# Side-chain changes in a minibinder against a Nostocales cyclase

The binder covered a surface with two characters on its target, a cyclase from Nostocales. On one side, strands and loops presented acidic side chains and exposed backbone. On the other, a helix and its neighbouring loop formed a hydrophobic patch, with a phenylalanine and an arginine close by.

Target sequence, possibly one domain of the protein: MQYLEIVAKVSHRSAEEIYPILCDFDSYPNNSQAVHSVTSQVLSDGRTISTWEVDFRGGVMSWTEEDVFDPSNYTISFNQIEGDVEHFSGQWKIQNQEDDCLILFLAEFDMGIPSLSQILDPIAIQALQENITAIIRGLFGEEVEFLPVQINSSQTQVPDQVSAA

Starting binder, 80 residues: MEEITLEELRELASEESDKALARILLYVLMFSGNGKDGKDDLSKDDIKRMIKAAEEEAENAPDKEKFQKLINYMKELFGV

All structures and shifts in binding described here came from a computational assessment of predicted interfaces, and none was measured.

In the starting design, binder Arg10 and Arg23 formed salt bridges with target Asp84 and Glu86, respectively. Tyr27, Met30 and Phe31 of the binder's second helix occupied the middle of the interface, while its third helix covered target Leu116, Ile119 and Leu120. Each candidate was built from, and compared with, the best design so far, called the incumbent.

## Arg23→Lys/Met30→Trp/Asn34→Tyr/Asp41→Tyr

Computed binding went down with these four changes. Binder Lys23 kept the salt bridge to target Glu86 but lost arginine's hydrogen bonds to the backbone of Gly83, Asp84 and Val85. Binder Trp30 touched more of the target, yet gave up the backbone hydrogen bonds to Gly58 and Gly59. Binder Tyr41 replaced a salt bridge to target Arg57 with a hydrogen bond, and Tyr34 found no lasting partner. The added bulk may not have repaid the lost polar contacts, though no single change could be blamed.

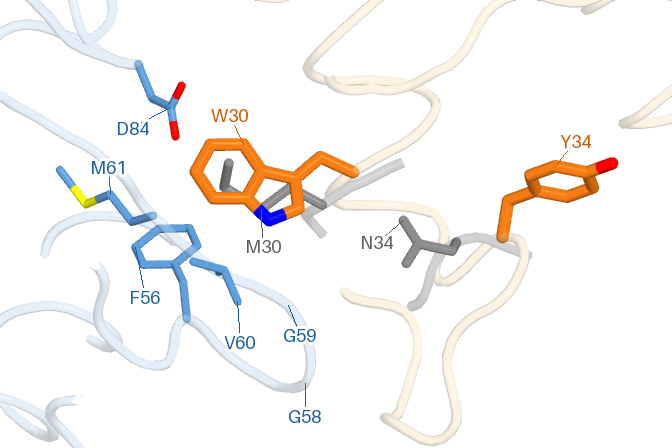
Met30→Trp/Asn34→Tyr, with old side chains in gray, new ones in orange, and target residues including Phe56, Gly58 and Asp84 in blue. Dashes in these pictures mark polar contacts in a single prediction; a bond that most other predictions lack is treated as absent in the text.

## Arg23→Asn/Met30→Leu/Phe31→Tyr/Asp41→Arg

This combination was expected to reduce affinity greatly. The candidate could not be placed reliably on the target, so its contacts were unknown. Asparagine removed the charge that had paired with target Glu86, binder Arg41 put a positive charge where target Arg57 had met a negative one, and Tyr31 added a hydroxyl in largely nonpolar surroundings. Any of these, or the leucine, may have contributed.

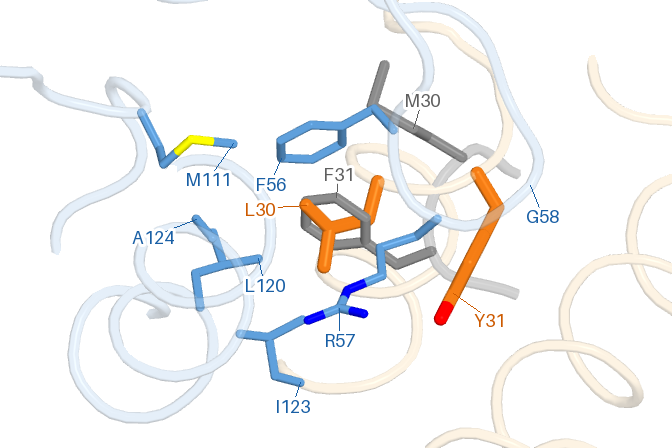
Met30→Leu/Phe31→Tyr, with target Phe56, Arg57, Met111, Leu120 and Ile123.

## Gly35→Ile

With isoleucine in place of binder Gly35, computed binding went up. The glycine had made no stable target contact, and the isoleucine only grazed target Gly58. Binder Lys39 also came near the like-charged target Arg57, so the contacts did not explain the gain. One possibility is that replacing a flexible glycine steadied this end of the second helix. This candidate became the incumbent.

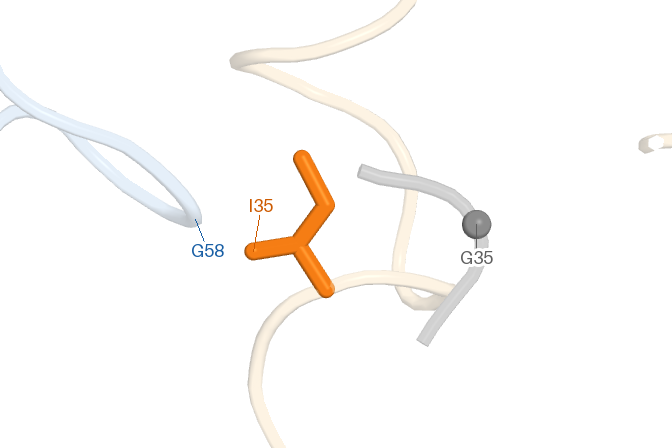
Gly35→Ile beside target Gly58, with the old binder laid onto the new pose.

## Met50→Ile

Changing binder Met50 to isoleucine sent computed binding sharply down. Methionine had rested against target Leu116, Ile119 and Leu120, whereas isoleucine missed Leu120. Both side chains are hydrophobic, but isoleucine is shorter and branches next to the backbone, which suggests that reach mattered here.

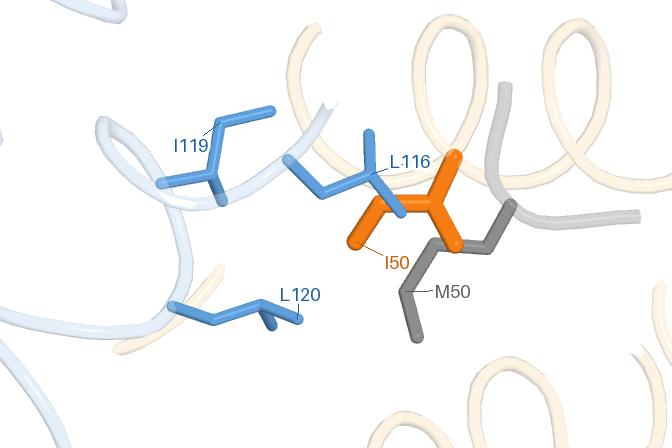
Met50→Ile, with target Leu116, Ile119 and Leu120.

## Lys19→Tyr/Ile35→Phe/Asp41→Arg/Ala53→Met

A large loss of affinity was predicted for these changes, and no dependable bound arrangement emerged. Binder Lys19 and Ile35 had only skimmed the target, while Ala53 had sat against target Leu116. Reversing the charge opposite target Arg57 was again a plausible cause, but it could not be separated from the effects of three bulkier side chains.

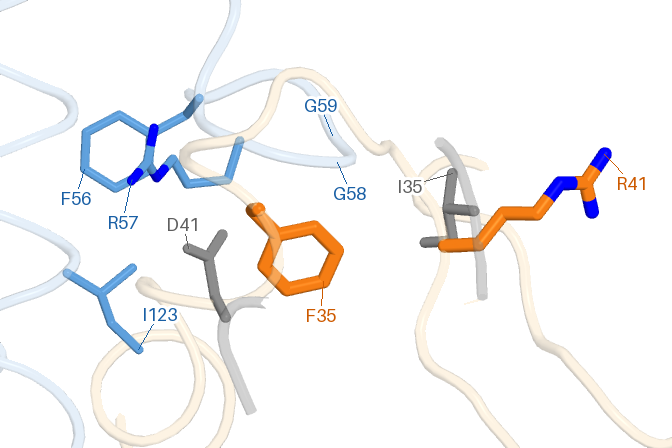
Asp41→Arg/Ile35→Phe laid onto the earlier design's pose, with target Phe56, Arg57, Gly58 and Ile123.

## Ala53→Met

On its own, Ala53→Met was expected to reduce affinity. Methionine still touched target Leu116, and binder Arg49 gained a hydrogen bond to the backbone of target Ser115. However, binder Ile24 lost contact with target Leu116, as did binder Met50 with target Ile119. The larger side chain probably disturbed the packing of its neighbours.

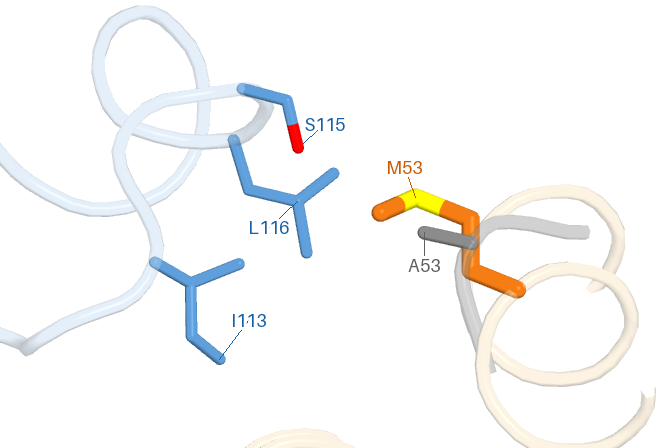
Ala53→Met, with target Ile113, Ser115 and Leu116.

## Arg10→Val

Computed binding went far down when binder Arg10 became valine, and the binder's position on the target became uncertain. Arginine had paired with target Asp84, hydrogen-bonded to the backbone of Val60 and leaned on Ser62. A short, nonpolar valine side chain can supply neither polar interaction, so the first helix probably lost its main anchor.

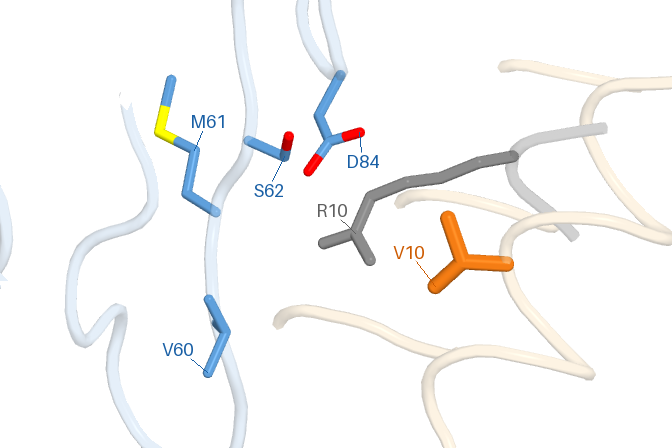
Arg10→Val laid onto the earlier design's pose, with target Val60, Met61, Ser62 and Asp84.

## Met30→Leu

Leucine in place of binder Met30 lowered computed binding. It kept contact with target Phe56 and Gly59 and added Val60, but the backbone hydrogen bond to Gly58 disappeared. Binder Phe31 also parted from target Arg57. The branched side chain may have shifted how the helix sat against this loop, since even a bond between backbones depends on the packing around it.

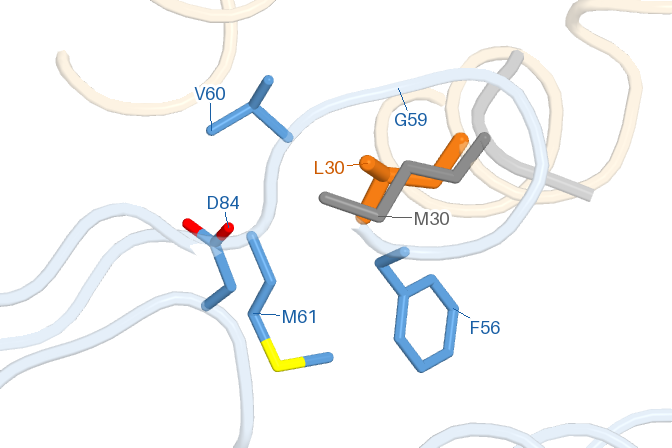
Met30→Leu, with target Phe56, Gly59, Val60, Met61 and Asp84.

## Leu26→His/Tyr27→Lys/Lys39→Asn/Asp41→Ala

Together, these changes were expected to reduce affinity severely. No trustworthy complex was obtained, leaving only the old contacts as clues. Binder Tyr27 had hydrogen-bonded to the backbone of target Asp84 and Met111 while nestling among Met111, Ile113 and Leu120, a double role poorly suited to lysine. Binder Leu26 had touched target Asp84. Removing the charge of binder Lys39 might have eased repulsion from target Arg57, but Asp41→Ala removed that arginine's salt-bridge partner. The separate effects remained unresolved.

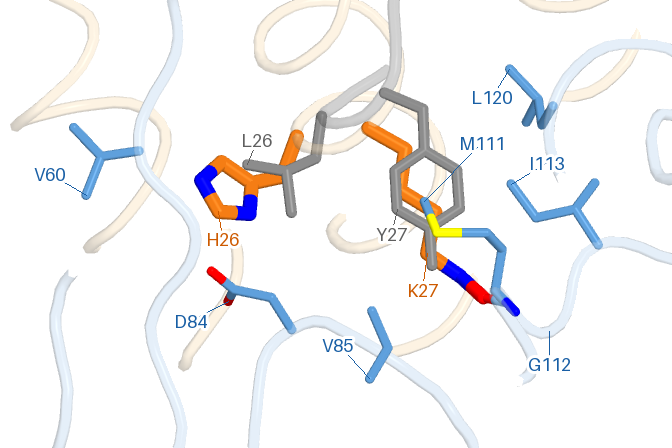
Tyr27→Lys/Leu26→His, with target Asp84, Met111, Ile113 and Leu120.

## Phe31→Leu/Asp41→Tyr/Asp46→Leu/Arg49→Lys

Computed binding dropped steeply for this candidate. Binder Phe31 had spanned from target Phe56 to the hydrophobic patch, whereas leucine touched only Phe56. Binder Tyr41 made no persistent contact, so the salt bridge to target Arg57 was gone. Binder Leu46 met target Ile123 instead of Ile119, while Lys49 stayed on Ile119. Binder Arg23 and Met30 also lost hydrogen bonds to the target backbone. Thinner central packing and the missing ion pair were likely contributors, though neither was tested alone.

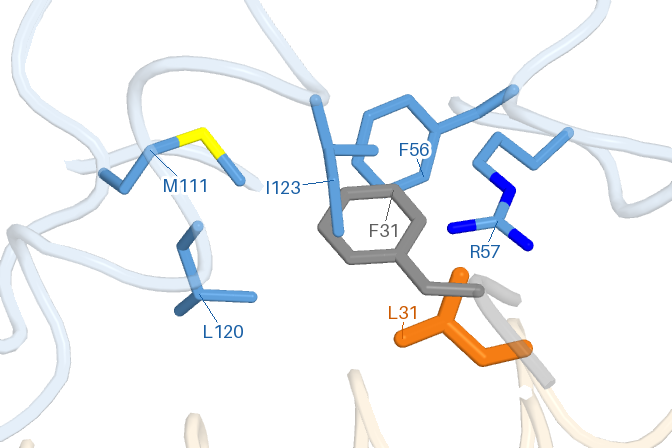
Phe31→Leu, with target Phe56, Arg57, Met111, Leu120 and Ile123.

## Met30→Arg

Arginine at binder position 30 was expected to reduce affinity by a wide margin. It touched target Val60 and hydrogen-bonded to its backbone, but gave up methionine's contacts with Phe56, Gly58 and Gly59. A new salt bridge from binder Lys39 to target Glu130 evidently did not compensate. A charged group probably fitted poorly in a site that had held a nonpolar chain.

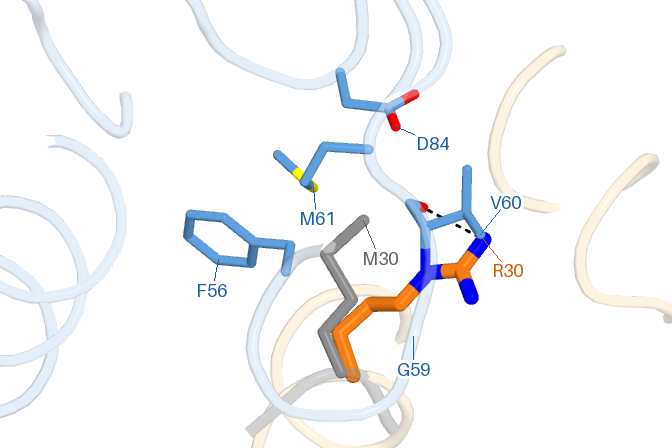
Met30→Arg, with target Phe56, Gly59, Val60 and Asp84.

## Met30→Tyr

With tyrosine replacing binder Met30, computed binding went down heavily. Tyrosine preserved the contacts with target Phe56, Gly58 and Gly59, and added packing and hydrogen bonds with Val60 and Asp84. The contacts therefore did not account for the loss. Taken with the other replacements, the result suggested that this site preferred a slender, flexible, uncharged side chain.

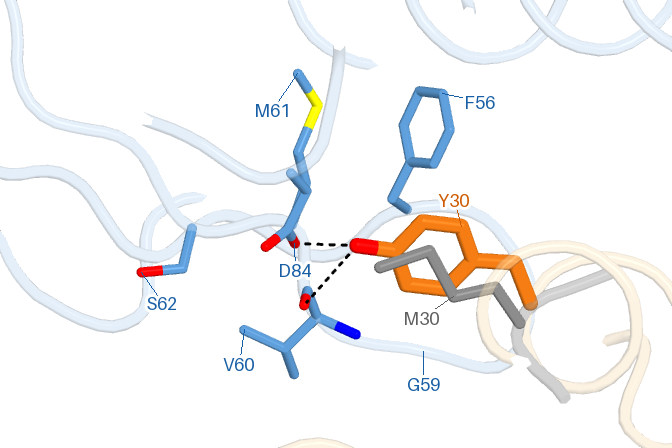
Met30→Tyr, with target Phe56, Gly59, Val60 and Asp84.

## Val28→Leu/Arg49→Ile/Leu70→Ile/Glu76→Lys

This set of changes was expected to enhance affinity. Of the four binder positions, only 49 consistently touched the target, meeting Ile119 both before and after. Isoleucine is a natural partner for that nonpolar residue, and the other changes may have acted through the binder's own fold or charge, but none could be credited individually. The gain came despite some lost contacts, including binder Tyr27 with target Ile113 and the hydrogen bond from binder Arg23 to target Val85. The candidate became the incumbent, carrying all four changes forward alongside Ile35.

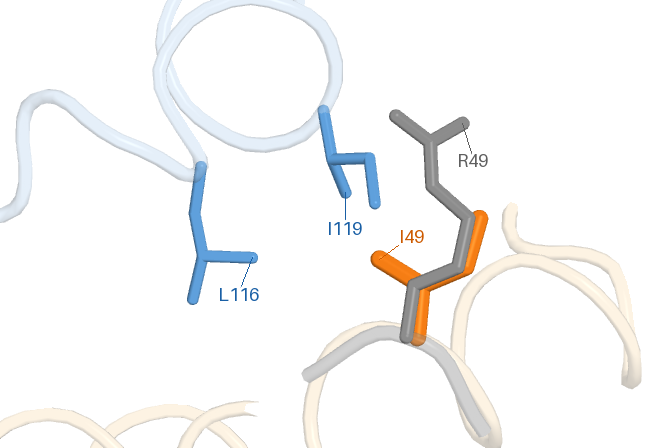
Arg49→Ile, with target Leu116 and Ile119.

## Asp46→Glu

Lengthening binder Asp46 to glutamate left computed binding essentially unchanged. Both residues lay against target Ile119 with the same charge, and binder Met30 picked up a contact with target Gly59. The site seemed to tolerate the extra length without benefiting, and the incumbent stayed.

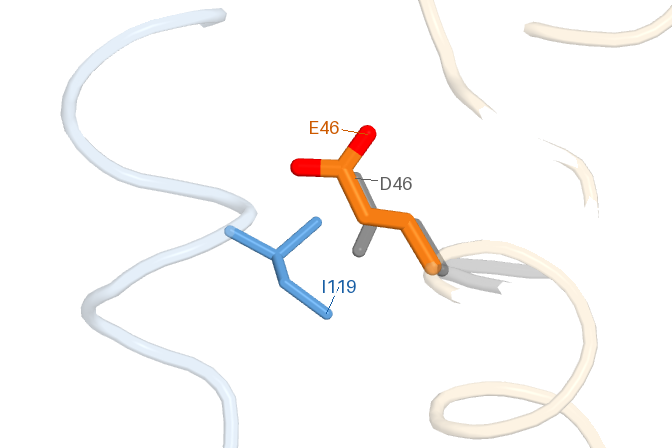
Asp46→Glu beside target Ile119.

## Ile51→Leu

No appreciable shift in affinity was predicted for Ile51→Leu. Neither binder side chain engaged the target steadily, and exchanging similar nonpolar residues probably altered little. The change was not kept.

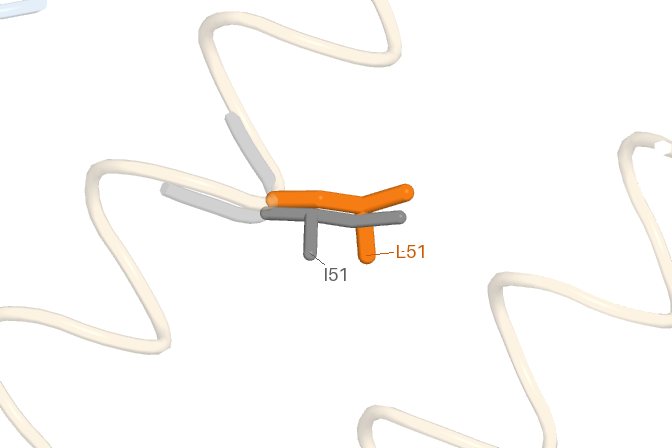
Ile51→Leu, with no target residue near enough to be drawn.

## The resulting design

The best design overall carried Val28→Leu/Gly35→Ile/Arg49→Ile/Leu70→Ile/Glu76→Lys. Its computed binding was above that of the start, and its interface was predicted with confidence.

Final sequence: MEEITLEELRELASEESDKALARILLYLLMFSGNIKDGKDDLSKDDIKIMIKAAEEEAENAPDKEKFQKIINYMKKLFGV

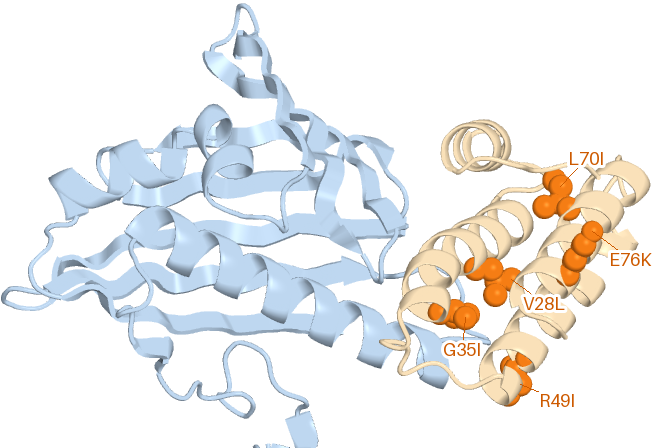
The whole final complex, with the target in pale blue, the binder in pale orange, and side chains that differ from the start as orange spheres.

## What this target wants from a binder

On the polar side, the predictions favored arginines at binder positions 10 and 23, able to pair with target Asp84 and Glu86 while bonding to nearby backbone, and an acid at 41 facing target Arg57. In the middle, they favored a flexible methionine at 30 against target Phe56, flanked by the aromatic rings of Tyr27 and Phe31. Among these positions, only 10 and 30 were changed alone, so the other preferences are less certain.

Over target Leu116, Ile119 and Leu120, the predictions favored a long methionine at binder position 50 and a small alanine at 53, with isoleucine at 49 as part of a beneficial set. At the rim, isoleucine was preferred to glycine at 35, and either acid served at 46.

The changes to avoid, by these predictions, were removing or reversing the paired charges, shortening Met50, crowding position 53, and putting a branched, aromatic or charged side chain at 30, even one that made more contacts.